# Mutations in a nanobody designed against a SprT-like protein

The target was a SprT-like domain-containing protein from the Microgenomates group, possibly a single domain of it. The site comprised part of a helix and an adjoining loop, with both charged and nonpolar side chains.

Target sequence: MRTNLYLSKRLDSIWENRFFDVPRKNKIDIRFGRAANYRFGSIRYCYNDRSVRITINGRFQDEKYPDDIIDHTISHELCHYAHGFPTPGPRLSRYPHRGGIIDKEMTKRGLGHLITFYKSWVKAYIKSI

Starting nanobody sequence: QVQLQESGGGLVQAGGSLRLSCTVSGRTLNDFAMGWFRQAAGKGREFVAAMRPSTGFTYHTDSVKGRFTISKDSAKNTMYLQMNSLKPEDTAVYYCAHSRGKSIYVLPEGYVNWGQGTQVTVSS

Residues were numbered sequentially along each chain, without an antibody numbering scheme. All structures, and every gain, loss or neutral effect, were computed rather than measured.

In the starting nanobody, CDR2 residues Arg52, Phe57 and Tyr59 met target Glu16, Phe20, Asp21 and Pro23. CDR3 residues 102 to 107 met target Glu16 and the stretch from Arg24 to Asn26. Each candidate was made from, and compared with, the working design, meaning the best design up to that point.

## Candidate 1: Leu107 to Ile

With Leu107 mutated to Ile, the predicted interface was better than that of the starting design. Both side chains rested against target Lys25 and Asn26, so the contacts did not explain the gain, although branching nearer the backbone may have suited this loop. Ile107 was carried forward.

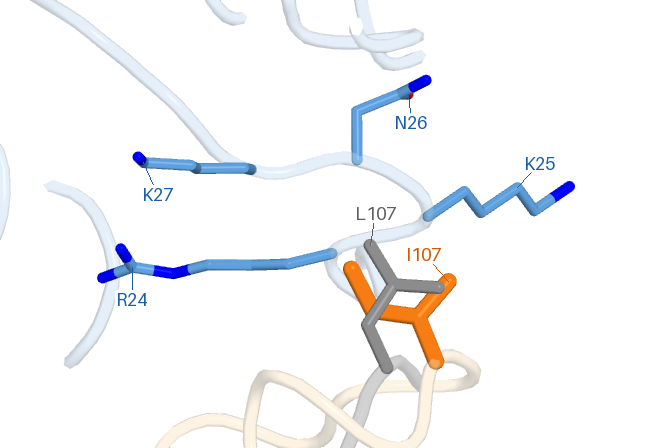
Leu107 (gray) to Ile (orange), with target Arg24, Lys25, Asn26 and Lys27 in blue. Throughout, dashed lines are the polar contacts of just the one model drawn; the text goes by what most predictions agree on, which may be fewer bonds.

## Candidate 2: Ile104 to Val

The Ile104 to Val variant was indistinguishable from the working design in predicted binding. Valine added contact with target Pro23 and kept the main-chain hydrogen bond to target Arg24, a bond that uses no side-chain atoms. Ile104 was retained.

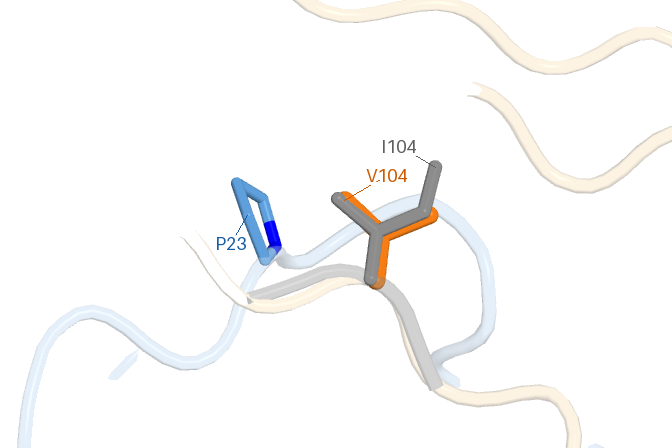
Ile104 to Val, beside target Pro23.

## Candidate 3: Phe57 to Tyr, Lys102 to Arg, Ser103 to Thr

Together, Phe57 to Tyr, Lys102 to Arg and Ser103 to Thr were predicted to leave complex formation unaffected. Tyr57 added a hydrogen bond to the backbone of target Asp21, Arg102 formed a salt bridge with target Glu16, and binder Tyr59 gained a hydrogen bond to target Lys25. Thr103 touched target Trp15 and Arg24 but lost serine's hydrogen bond to the latter. The added contacts brought no net benefit, and the mutations were set aside.

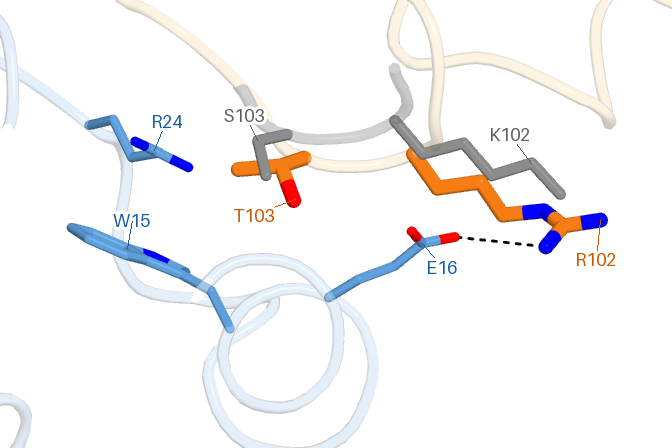
Ser103 to Thr and Lys102 to Arg, with target Trp15, Glu16 and Arg24.

## Candidate 4: Arg52 to Tyr

Arg52 to Tyr was a predicted setback. Arginine had donated a hydrogen bond to the backbone of target Glu16, whereas tyrosine simply lay against Glu16 and Phe20. Binder Ser54 and Thr55 gained hydrogen bonds to Glu16, but binder Phe57 lost contact with target Asp21. The rearranged CDR2 apparently did not make up for the arginine, which was retained.

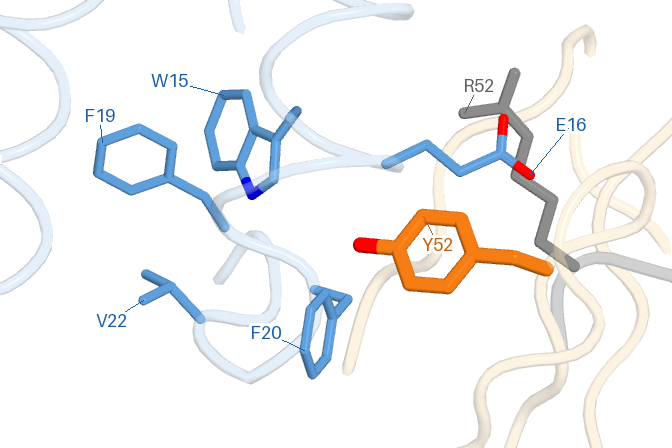
Arg52 to Tyr, with the old binder laid onto the new pose, near target Trp15, Glu16 and Phe20.

## Candidate 5: Phe57 to Trp, Ile104 to Thr, Val106 to Leu

The modelled interface with Phe57 to Trp, Ile104 to Thr and Val106 to Leu was far worse than that of the working design. Trp57 and Leu106 each added contact with target Pro23, and binder positions 104 and 106 kept their main-chain hydrogen bonds to target Arg24. The contacts neither explained the decline nor singled out a mutation, and all three were discarded.

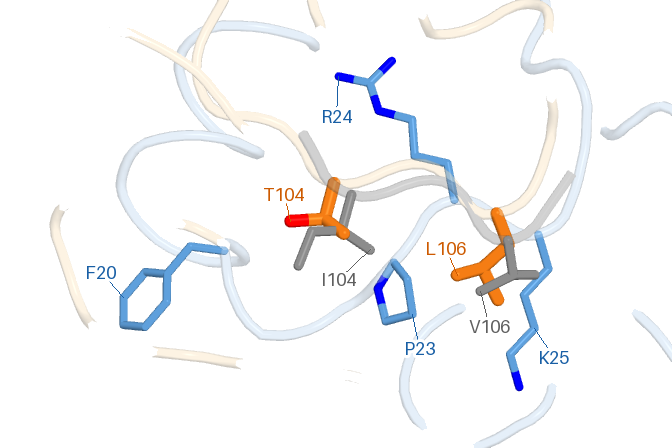
Val106 to Leu and Ile104 to Thr, with target Phe20, Pro23, Arg24 and Lys25.

## Candidate 6: Arg52 to Phe, Tyr59 to Trp, Ser103 to Ala

Set against the working design, the variant with Arg52 to Phe, Tyr59 to Trp and Ser103 to Ala had inferior predicted binding. Phe52 touched target Phe20, Trp59 stayed on Pro23 and Ala103 stayed on Arg24, but the hydrogen bonds from positions 52 and 103 to target Glu16 and Arg24 disappeared. Their loss may have outweighed new contacts from binder Val106 to target Pro23 and from binder Glu109 to target Lys27. The candidate was dropped.

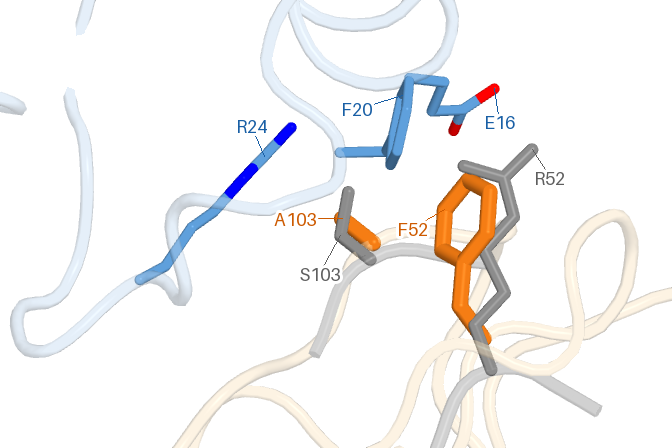
Arg52 to Phe and Ser103 to Ala, with target Glu16, Phe20 and Arg24.

## Candidate 7: Thr55 to Asn

Thr55 to Asn was predicted to favor complex formation strongly. Threonine had made no lasting contact with the target. Asparagine just grazed target Phe20, and binder Phe57 now reached the same ring. These changes were small for so large a gain, and asparagine may also have helped CDR2 adopt a suitable turn. Asn55 joined Ile107 in the working design.

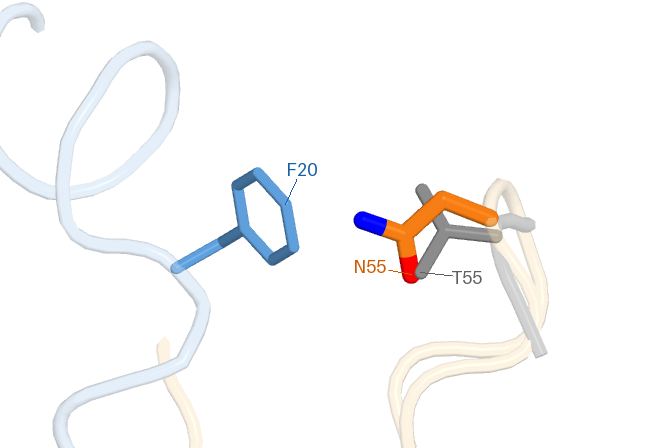
Thr55 to Asn, near target Phe20.

## Candidate 8: Lys102 to Arg, Ser103 to Ile, Ile104 to Val

Lys102 to Arg, Ser103 to Ile and Ile104 to Val amounted to a predicted improvement. Arg102 formed a salt bridge with target Glu16 in place of a hydrogen bond from the lysine's backbone. Ile103 gave up serine's hydrogen bond to target Arg24 but spanned target Asp12, Trp15, Glu16 and Arg24, while Val104 reached Pro23. Elsewhere in the binder, Phe57 exchanged target Phe20 for Pro23, Tyr59 gained a hydrogen bond to target Lys25, and Ile107 lost contact with that lysine.

Arg102 and Val104 had already appeared in neutral candidates, which suggested a role for isoleucine's broader nonpolar contact, but this candidate did not isolate it. All three mutations were carried forward.

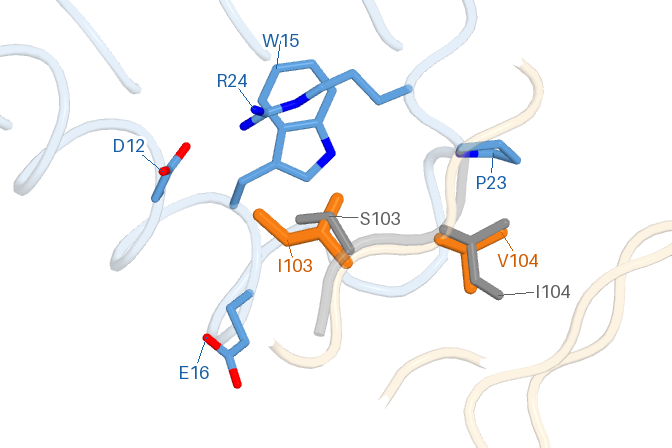
Ser103 to Ile and Ile104 to Val, with target Asp12, Trp15, Glu16, Pro23 and Arg24.

## Candidate 9: Tyr59 to His

With Tyr59 mutated to His, the computed interface was about equal to that of the working design. Histidine stayed against target Pro23 but lost the hydrogen bond to target Lys25, which binder Ile107 touched again. That bond appeared dispensable, although Tyr59 was retained.

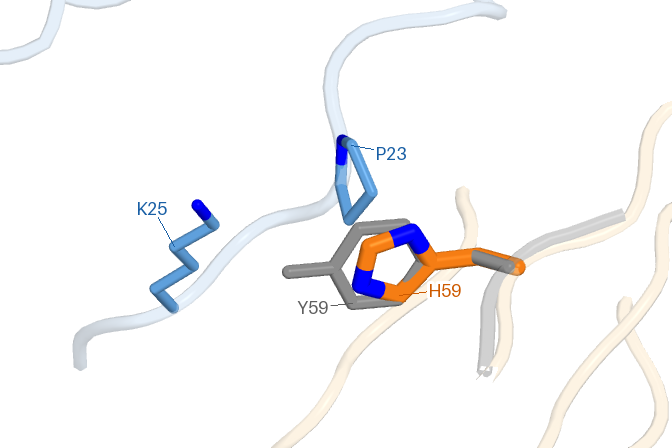
Tyr59 to His, with target Pro23 and Lys25.

## Candidate 10: Tyr59 to Glu

The Tyr59 to Glu variant roughly matched the working design in predicted binding. Glutamate kept the contact with target Pro23, but lost the hydrogen bond to target Lys25 and formed no salt bridge in its place. Binder Ile107 regained Lys25, while binder Arg52 lost target Phe20. Position 59 seemed not to require a ring, and the working design was unchanged.

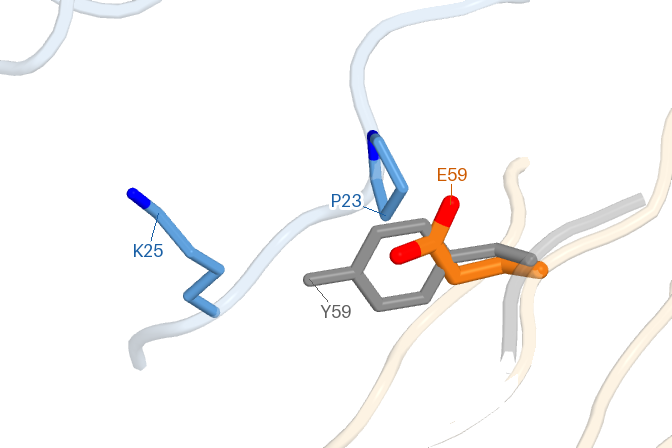
Tyr59 to Glu, with target Pro23 and Lys25.

## Candidate 11: Arg52 to Phe, Val106 to Lys, Ile107 to Asn

Arg52 to Phe, Val106 to Lys and Ile107 to Asn were together expected to disfavor complex formation strongly. The original residues had engaged target Glu16, Phe20 and Arg24 to Asn26, but the variant could not be placed reliably, so its contacts were unknown. A lysine near target Arg24 and Lys25 might have been repelled, though no single cause could be assigned. None of the mutations was kept.

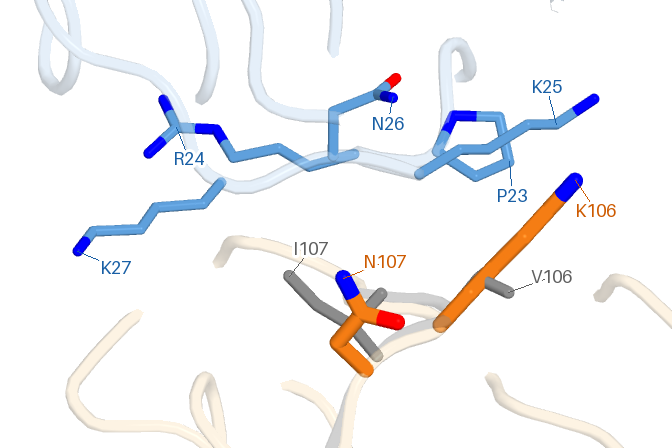
Val106 to Lys and Ile107 to Asn, with the variant laid onto the earlier design's pose, beside target Pro23 through Lys27.

## Candidate 12: Asn55 to Ser, Tyr59 to Asp, Tyr105 to Leu

The combination of Asn55 to Ser, Tyr59 to Asp and Tyr105 to Leu was a large predicted setback. Ser55 lost asparagine's contact with target Phe20. Asp59 only brushed target Pro23 and made no hydrogen bond to Lys25, and Leu105 remained against target Arg24 without tyrosine's hydrogen bond. The effects of these losses could not be separated, and the candidate was discarded.

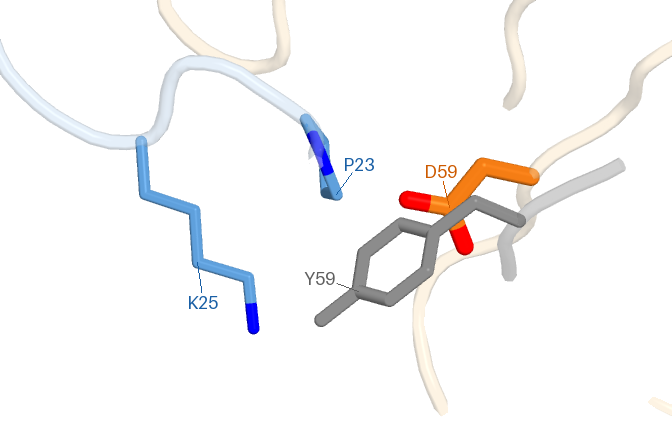
Tyr59 to Asp, with target Pro23 and Lys25.

## Candidate 13: Val104 to Leu

Val104 to Leu gave a modelled interface on a par with that of the working design. Leucine preserved both the contact with target Pro23 and the main-chain hydrogen bond to Arg24, although binder Phe57 lost Pro23. As in candidate 2, the exact aliphatic side chain seemed to matter little. Val104 was retained.

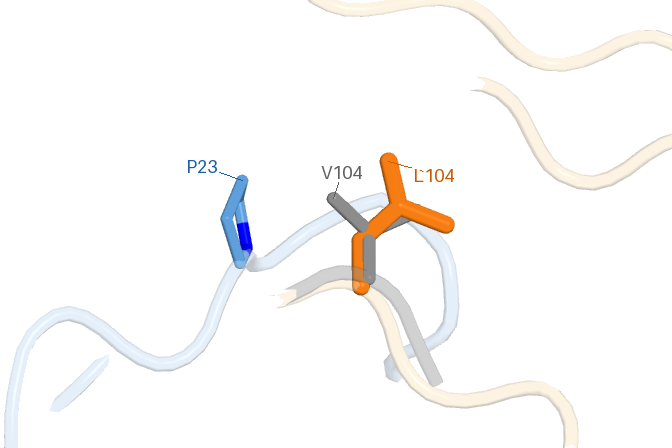
Val104 to Leu, beside target Pro23.

## Candidate 14: Tyr105 to Phe

Predicted binding of the Tyr105 to Phe variant could not be distinguished from that of the working design. Removing the hydroxyl eliminated a hydrogen bond to target Arg24, while the ring still lay against that residue. The hydroxyl therefore appeared to contribute little. Tyr105 stayed in place.

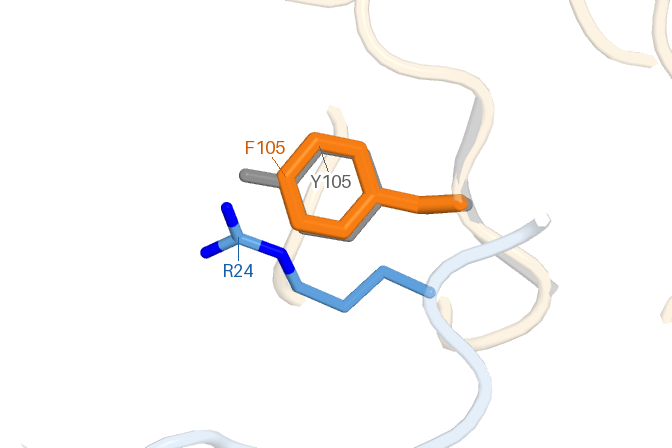
Tyr105 to Phe, beside target Arg24.

## Candidate 15: Ile103 to Pro

Ile103 to Pro was predicted to hinder complex formation severely. Proline touched only target Arg24, losing Asp12, Trp15 and Glu16 on the helix. Binder Arg52 came to rest on Glu16 but lost its hydrogen bond there and its contact with target Phe20. Binder Phe57 shifted from target Pro23 to Phe20, and binder Val106 reached Pro23. Reduced coverage of the helix and proline's constrained backbone were both plausible causes. Ile103 was retained.

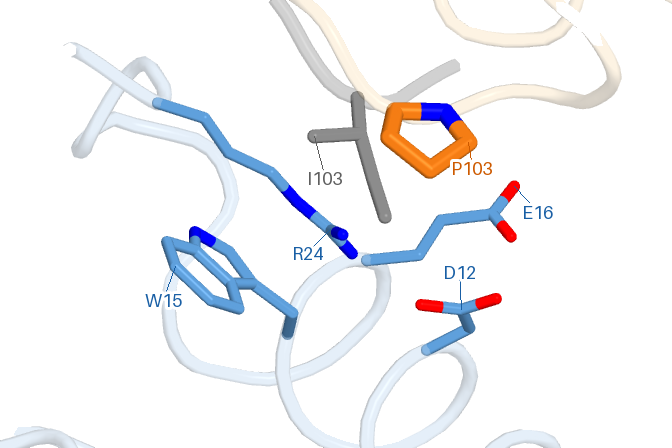
Ile103 to Pro, with target Asp12, Trp15, Glu16 and Arg24.

## Candidate 16: Phe57 to Ile

Phe57 to Ile was computed to be a setback. Phenylalanine had covered target Asp21 and Pro23, whereas isoleucine met only Phe20. Binder Tyr59 lost its hydrogen bond to target Lys25, although binder Val106 and Ile107 gained contacts with Pro23 and Lys25, respectively. The shorter, branched side chain probably fitted this stretch of loop less well, and Phe57 was kept.

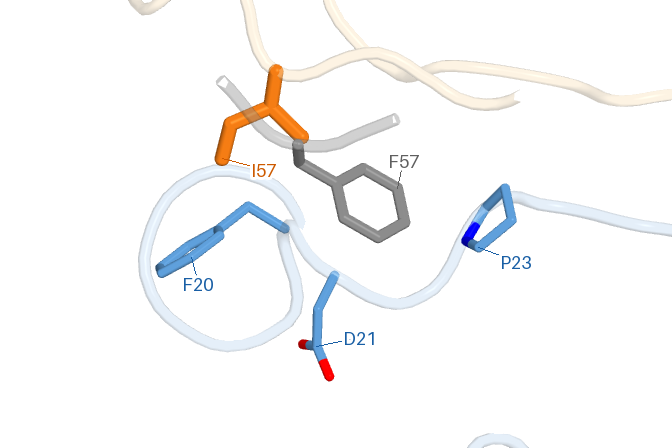
Phe57 to Ile, with target Phe20, Asp21 and Pro23.

## Candidate 17: Arg102 to Glu

With Arg102 mutated to Glu, the predicted interface was far worse than that of the working design. Glu102 still touched target Glu16 and hydrogen-bonded to it through the binder backbone, but the salt bridge gave way to neighboring negative charges. Repulsion in place of attraction was the likely cause, consistent with both lysine and arginine having been accommodated here. Arg102 was retained.

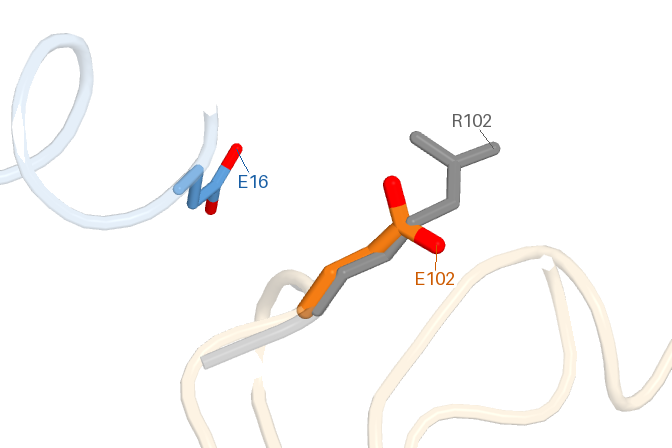
Arg102 to Glu, beside target Glu16.

## Candidate 18: Asn55 to Phe, Phe57 to Leu, Tyr59 to Arg

The variant with Asn55 to Phe, Phe57 to Leu and Tyr59 to Arg was far inferior to the working design in predicted binding. Despite its size, Phe55 lost target Phe20 and found no stable partner. Leu57 kept target Asp21 but traded Pro23 for Phe20. Arg59 stayed on Pro23 without the hydrogen bond to target Lys25, which binder Ile107 touched again. The decline could not be assigned to one mutation, and none was adopted.

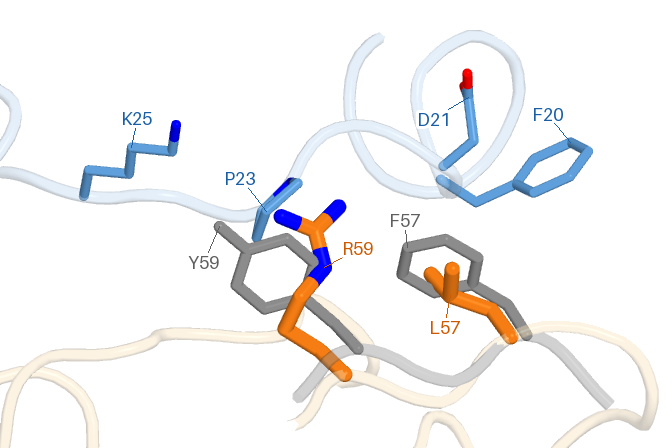
Tyr59 to Arg and Phe57 to Leu, with target Phe20, Asp21, Pro23 and Lys25.

## The final design and the target's preferences

Candidate 8 was the best design overall, carrying Thr55 to Asn, Lys102 to Arg, Ser103 to Ile, Ile104 to Val and Leu107 to Ile. Its predicted binding was far better than that of the starting nanobody, and its interface was modelled with confidence.

Final nanobody sequence: QVQLQESGGGLVQAGGSLRLSCTVSGRTLNDFAMGWFRQAAGKGREFVAAMRPSNGFTYHTDSVKGRFTISKDSAKNTMYLQMNSLKPEDTAVYYCAHSRGRIVYVIPEGYVNWGQGTQVTVSS

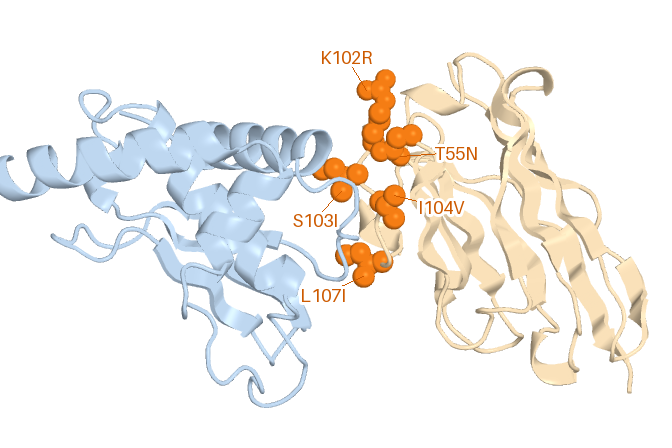
The final complex, with the target in pale blue, the binder in pale orange and side chains that differ from the start as orange spheres.

In CDR3, the predictions favored a positive side chain at 102 opposite target Glu16, and a branched nonpolar one, isoleucine, at 103 between the target helix and Arg24. Binder positions 104 and 106 held Arg24 through main-chain hydrogen bonds, with isoleucine, valine or leucine acceptable at 104. Either tyrosine or phenylalanine served at 105, and isoleucine was preferred to leucine at 107.

In CDR2, the predictions favored Arg52 bonded to the backbone of target Glu16, Asn55 beside target Phe20, and Phe57 across target Asp21 and Pro23. Position 59 was more permissive, accepting histidine or glutamate against Pro23.

The predictions argued against a negative charge at binder position 102, proline at 103, an aromatic ring at 52 and isoleucine at 57. Replacements of Asn55 or Val106 appeared only in combinations, all strongly unfavorable, so keeping those residues was the cautious choice.